Fitting a two-helix minibinder to a YhcG N-terminal domain

How do you hold on to a helical surface where greasy side chains lie among amides and charges? Covering the hydrocarbon releases water, which helps, but every polar group buried along with it needs a new partner. That is the problem posed by our target, a YhcG N-terminal domain-containing protein from Cyanobacteriota. Every structure and every change in binding you will hear about comes from a computer prediction, with nothing measured at the bench.

Here is the target: MPTHPTLFPEDAHYIALFNGLKKRIRSAQVRAALAVNQELTLLYWQIGREILTKQQQEGWGSKVVARLAKDLRREFPEIKGFSRSNLLYMRAFAEAWLDKQIVQRTVG

And here is our 64-residue starting binder: MSEAQKIVKEIIDEEEQSMVDQVRANGSMSEKEKRGLIKFIRNMLADNLEKQLKLVEKMEAAMQ

The binder lays two helices along the target. One end of the pair meets the target's R26, Q29 and V30, the middle crosses its N37, and the other end reaches its aromatic Y89, F93 and W97. Each round makes one mutation in the best design so far, which I call the current lead.

We begin with D47→E, in the binder's second helix, where the aspartate has no stable contact with the target. With this mutation, the binder is predicted to end up binding worse. The variant has no reliable docked arrangement, so I cannot describe its contacts or say why a slightly longer acid should hurt. We keep the starting design.

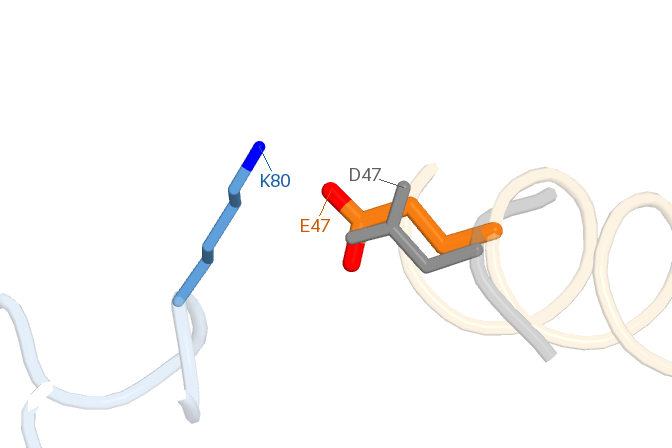
D47→E beside target K80, with the old side chain gray, the new one orange and the target blue, as in all the close-ups. Here and below, any dashes link polar atoms that lie close in one sampled model; some don't hold up in repeat predictions, and the text doesn't count them.

Now A4→D, in the first helix, where alanine only grazes the target's R26, Q29 and V30. Relative to the current lead, this probably binds the same. Aspartate rests against R26 and V30, while the binder's M59 loses target A32. An acid beside an arginine sounds attractive, but no salt bridge appears, and the mutation is dropped.

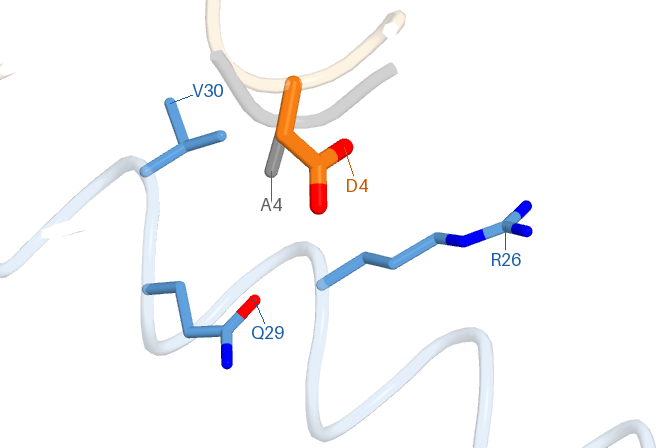
A4→D with target R26, Q29 and V30.

At the same lightly touching alanine, we build A4→I from the current lead. It is predicted to be neither a stronger nor a weaker binder. Isoleucine lies against the target's R26, Q29 and V30, and binder M59 again loses target A32. Perhaps with both substitutions a local gain is offset by that loss. Alanine stays.

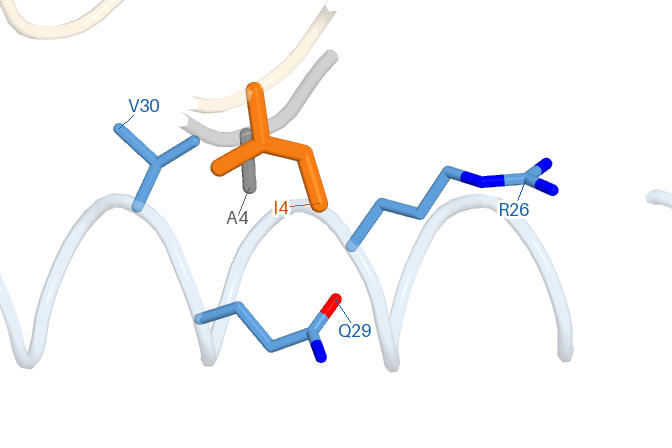
A4→I with target R26, Q29 and V30.

Next is E15→I, midway along the first helix, where glutamate hydrogen-bonds to target N37. Here affinity is predicted to increase. Isoleucine gives up that bond and packs against target V107, and the binder's Q22 gains a hydrogen bond to target T106. I infer that hydrocarbon suits this spot better than a charge that must shed water to fit. I15 enters the current lead.

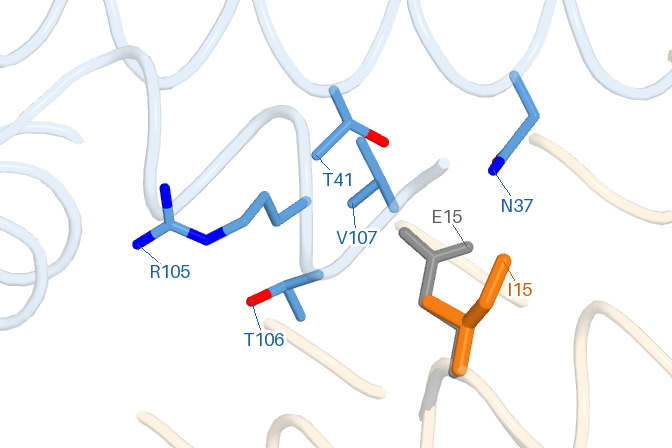
E15→I with target N37, T41, R105, T106 and V107.

In the second helix, G36→N replaces a glycine that just brushes target Y89. All told, the modelled variant binds more weakly. Asparagine does pack on the tyrosine, so added contact is no guarantee of improvement. It may crowd the ring or bring an unpartnered amide into the interface. We keep glycine.

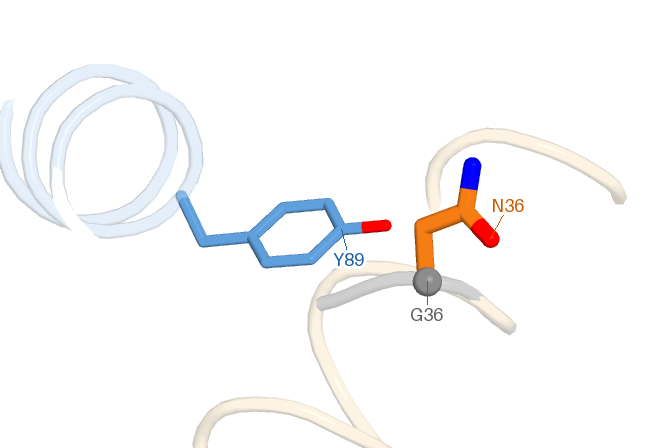
G36→N with target Y89.

Toward the end of that helix comes E60→Q, where glutamate makes only glancing contact with target Q29. As for this mutation, the binder is expected to bind about as well as before. Glutamine is just as loosely engaged, and the bond from binder Q22 to target T106 disappears. Removing the charge at this length seems to matter little, and the current lead stands.

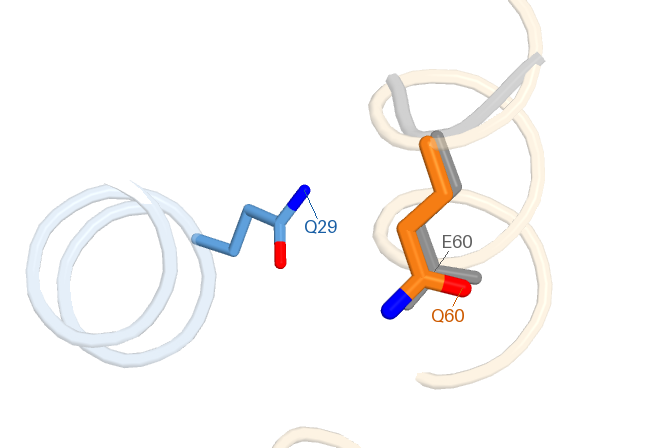
E60→Q with target Q29.

E60→D shortens that same glutamate at the fringe of target Q29. Relative to the current lead, it is predicted to bind far better. Aspartate hydrogen-bonds to Q29, and more of the helix engages: binder K51 packs on target L40, binder L55 packs on target A32, and binder Q52 bonds to the backbone of target A33. The shorter side chain probably places its oxygen where glutamate and glutamine do not, helping the helix settle. We carry D60 forward.

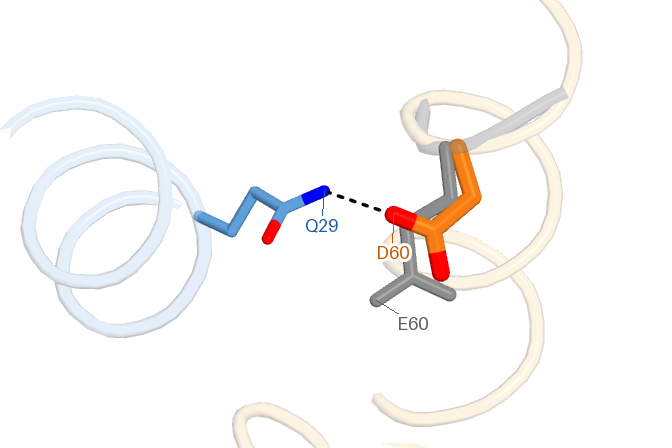
E60→D with target Q29.

With D60 in place, I15→E exchanges the isoleucine on target V107 for the original glutamate. This variant is computed to be much the weaker binder. Glutamate recovers its bond to target N37 and touches R105, and binder M44 trades target T41 for F93. The V107 contact goes, as do those of binder K51 with target L40 and binder Q52 with the target backbone. In both backgrounds, then, nonpolar packing here appears worth more than the hydrogen bond. Isoleucine remains.

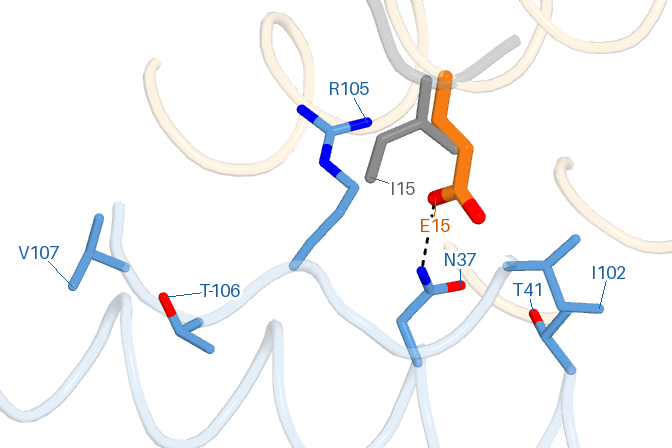
I15→E with target N37, T41, I102, R105, T106 and V107.

D47→K reverses the charge of a binder aspartate that now skims target K80. With this change, predicted affinity falls sharply. The new lysine finds no lasting contact. Repulsion from K80 could contribute, but glutamate kept the negative charge and also fared worse, albeit without a reliable structure. The contacts leave the preference for aspartate unexplained, and we retain it.

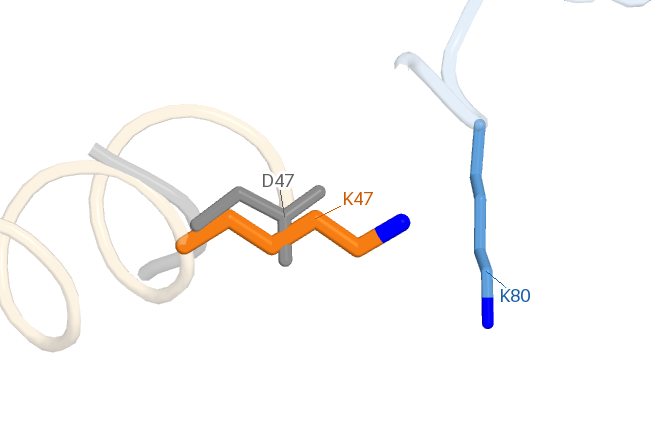
D47→K with target K80.

Near the start of the first helix, E3→K replaces a glutamate lying against target R26. All told, this variant is expected to bind more weakly. Lysine still packs there, but it brings a positive charge close to the arginine's own. Repulsion is the likely cost, so glutamate stays.

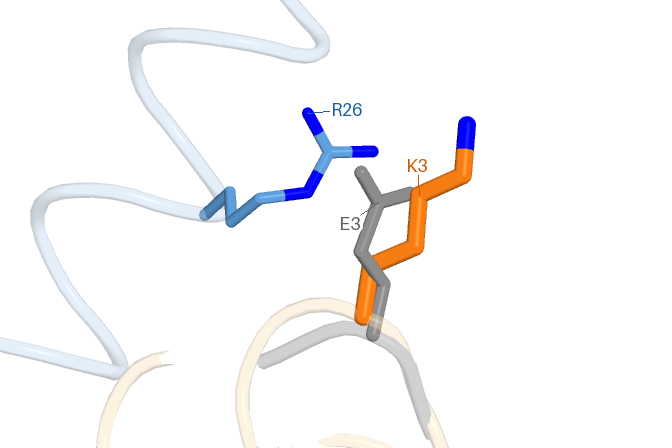
E3→K with target R26.

Now Q52→M, in the second helix. This glutamine packs on the target's A33, V36 and N37 and hydrogen-bonds to the backbone of A33. With the mutation, the binder ends up binding better in the prediction. Methionine forfeits the bond, keeps the packing and reaches target L34 as well, although binder I7 slips off target R26 and binder V8 off target A33. A flexible, nonpolar chain plausibly matches this largely hydrocarbon patch better than an amide. M52 joins the current lead.

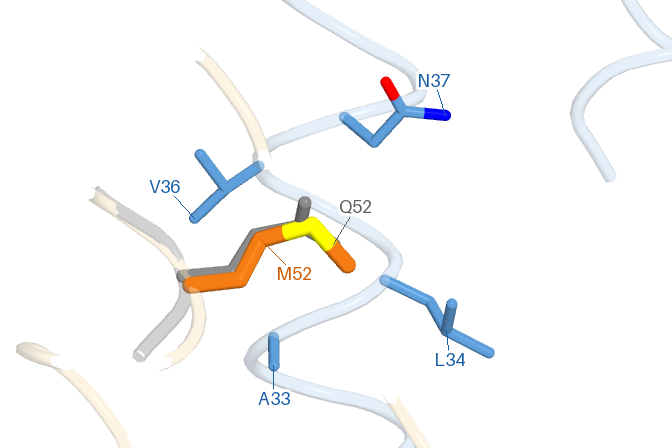
Q52→M with target A33, L34, V36 and N37.

F40→L changes a second-helix phenylalanine nestled among the target's Y44, N86, Y89, M90 and F93. Relative to the current lead, it probably binds far worse. Leucine no longer reaches F93, though it keeps the other neighbors. Binder Q22 loses its bond to target T106, while binder I7 regains target R26. This aromatic pocket seems to need the breadth of a ring, and we keep phenylalanine.

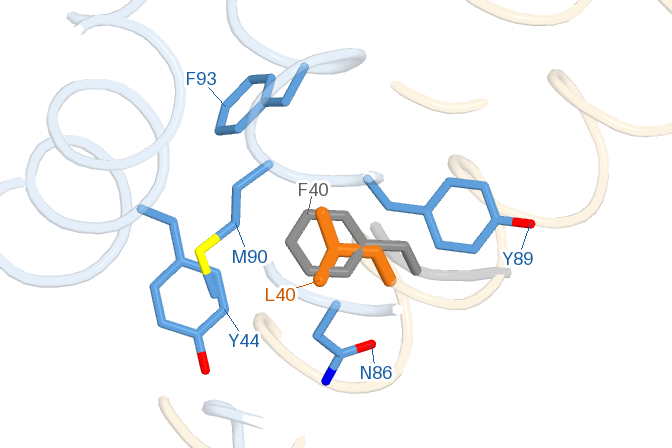
F40→L with target Y44, N86, Y89, M90 and F93.

Back in the first helix, we build I7→E, replacing an isoleucine that leans on target V30. The prediction makes it neither stronger nor weaker. Glutamate also packs on V30, presumably using its methylene groups while its charge stays in water. With nothing gained, the current lead is unchanged.

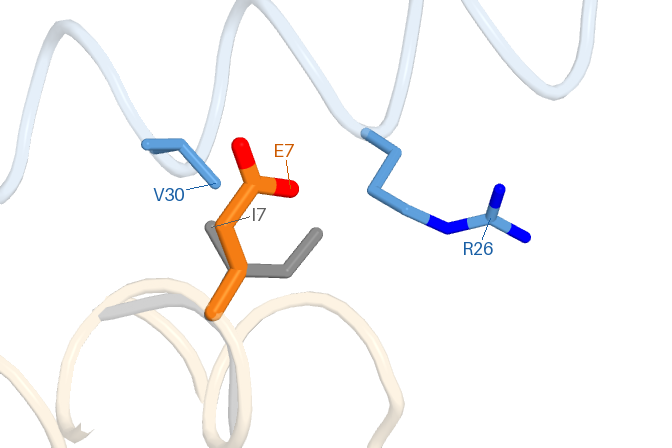
I7→E with target R26 and V30.

Its neighbor in the binder, a valine, also rests on target V30, and the mutation is V8→H. In this event, affinity is expected to drop steeply. Histidine meets target A33 instead, and the binder's E3, A4 and I7 lose their contacts with the target's R26, Q29 and V30, respectively. The larger, more polar ring probably pries this end of the helix away. Valine stays.

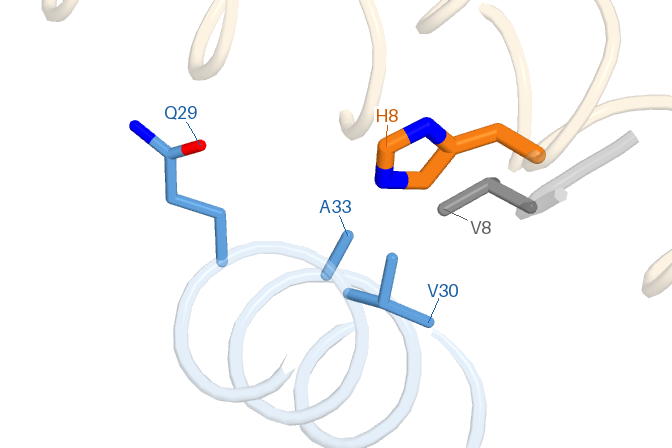
V8→H with target Q29, V30 and A33.

I41→W enlarges a second-helix isoleucine that packs against target W97. All told, the variant is predicted to bind much more weakly. Tryptophan leaves W97 for the target's T41 and F93. Binder F40 loses target Y44 and F93, and binder Q22 loses its bond to target T106. The bulky indole seems to disrupt the fit of the phenylalanine next door, so we keep isoleucine.

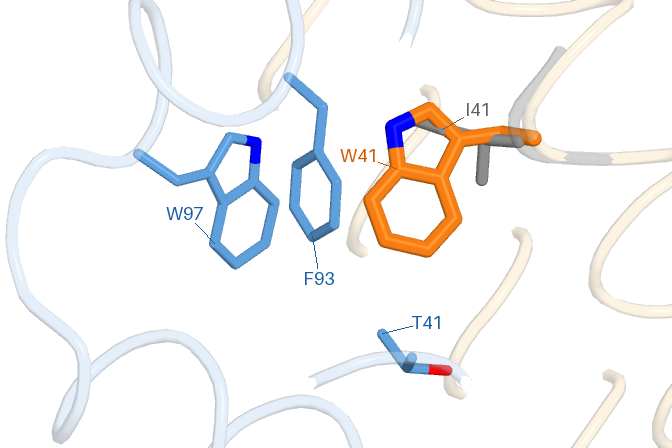
I41→W with target T41, F93 and W97.

K51→V, also in the second helix, replaces a lysine lying along target L40. As for this mutation, the modelled binder does about as well as before. Valine packs on target V36 instead, while binder I7 and V8 regain target R26 and A33, respectively. One modest contact apparently substitutes for another, and the current lead stands.

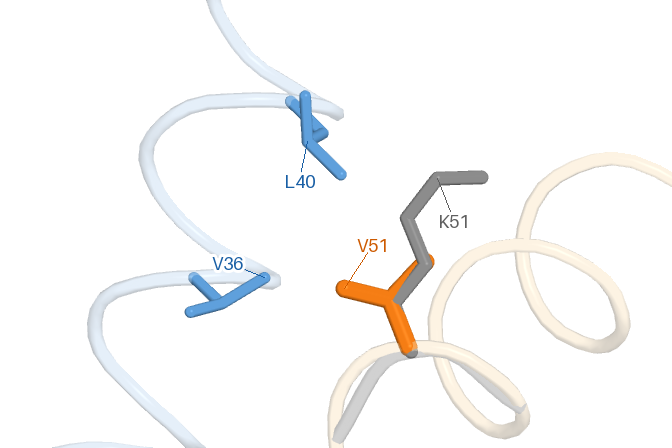
K51→V with target V36 and L40.

K51→E puts an acid in place of that same lysine on target L40. Relative to the current lead, it probably binds the same. Glutamate scarcely reaches target V36, and the binder's E50 forms a salt bridge with target K80. That bridge may offset the lost packing, or the position may simply contribute little. Lysine is retained.

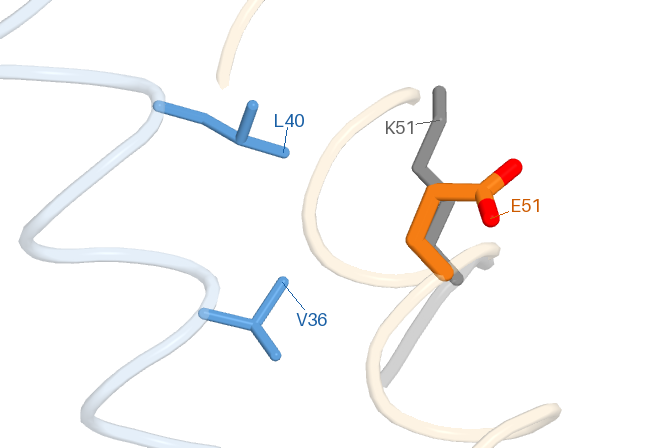
K51→E with target V36 and L40.

The best design overall therefore carries E15→I, Q52→M and E60→D. It is predicted to bind far better than the starting binder, and its interface is modelled with confidence.

Here is its sequence: MSEAQKIVKEIIDEIEQSMVDQVRANGSMSEKEKRGLIKFIRNMLADNLEKMLKLVEKMDAAMQ

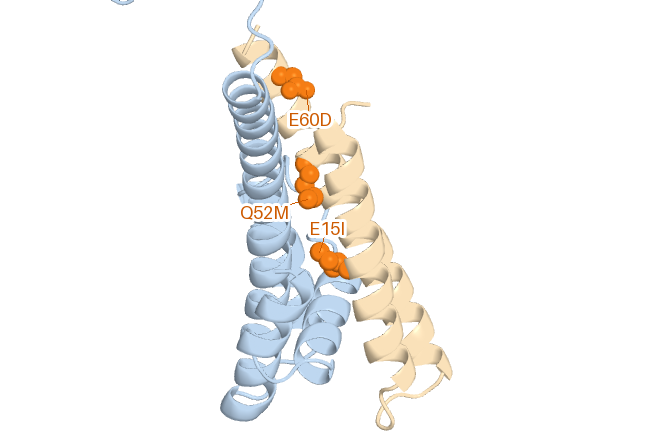
The final complex, with the target pale blue, the binder pale orange and the side chains that differ from the start as orange spheres.

So what does this target want? At its aromatic end, the predictions favor a ring at binder position 40, flanked by a compact branched chain at 41 against target W97. Through the middle, they favor isoleucine at 15 on target V107 and methionine at 52 across the target's A33 to N37, even at the price of hydrogen bonds. At the other end, they favor a small valine at 8 on target V30 and a short aspartate at 60 bonding to target Q29. The binder's M19, Q22, L37 and N48 also sit in the modelled interface, though no mutation tests them.

Binder positions 4, 7 and 51 tolerate the substitutions tried, without gain. The predictions argue against extra bulk at 8, 36 or 41, leucine at 40, glutamate at 15, a positive charge at 3 facing target R26, and lysine or, less certainly, glutamate in place of D47. What they favor overall is nonpolar side chains sized to the space available, with a polar group at the edge just the right length to meet its partner.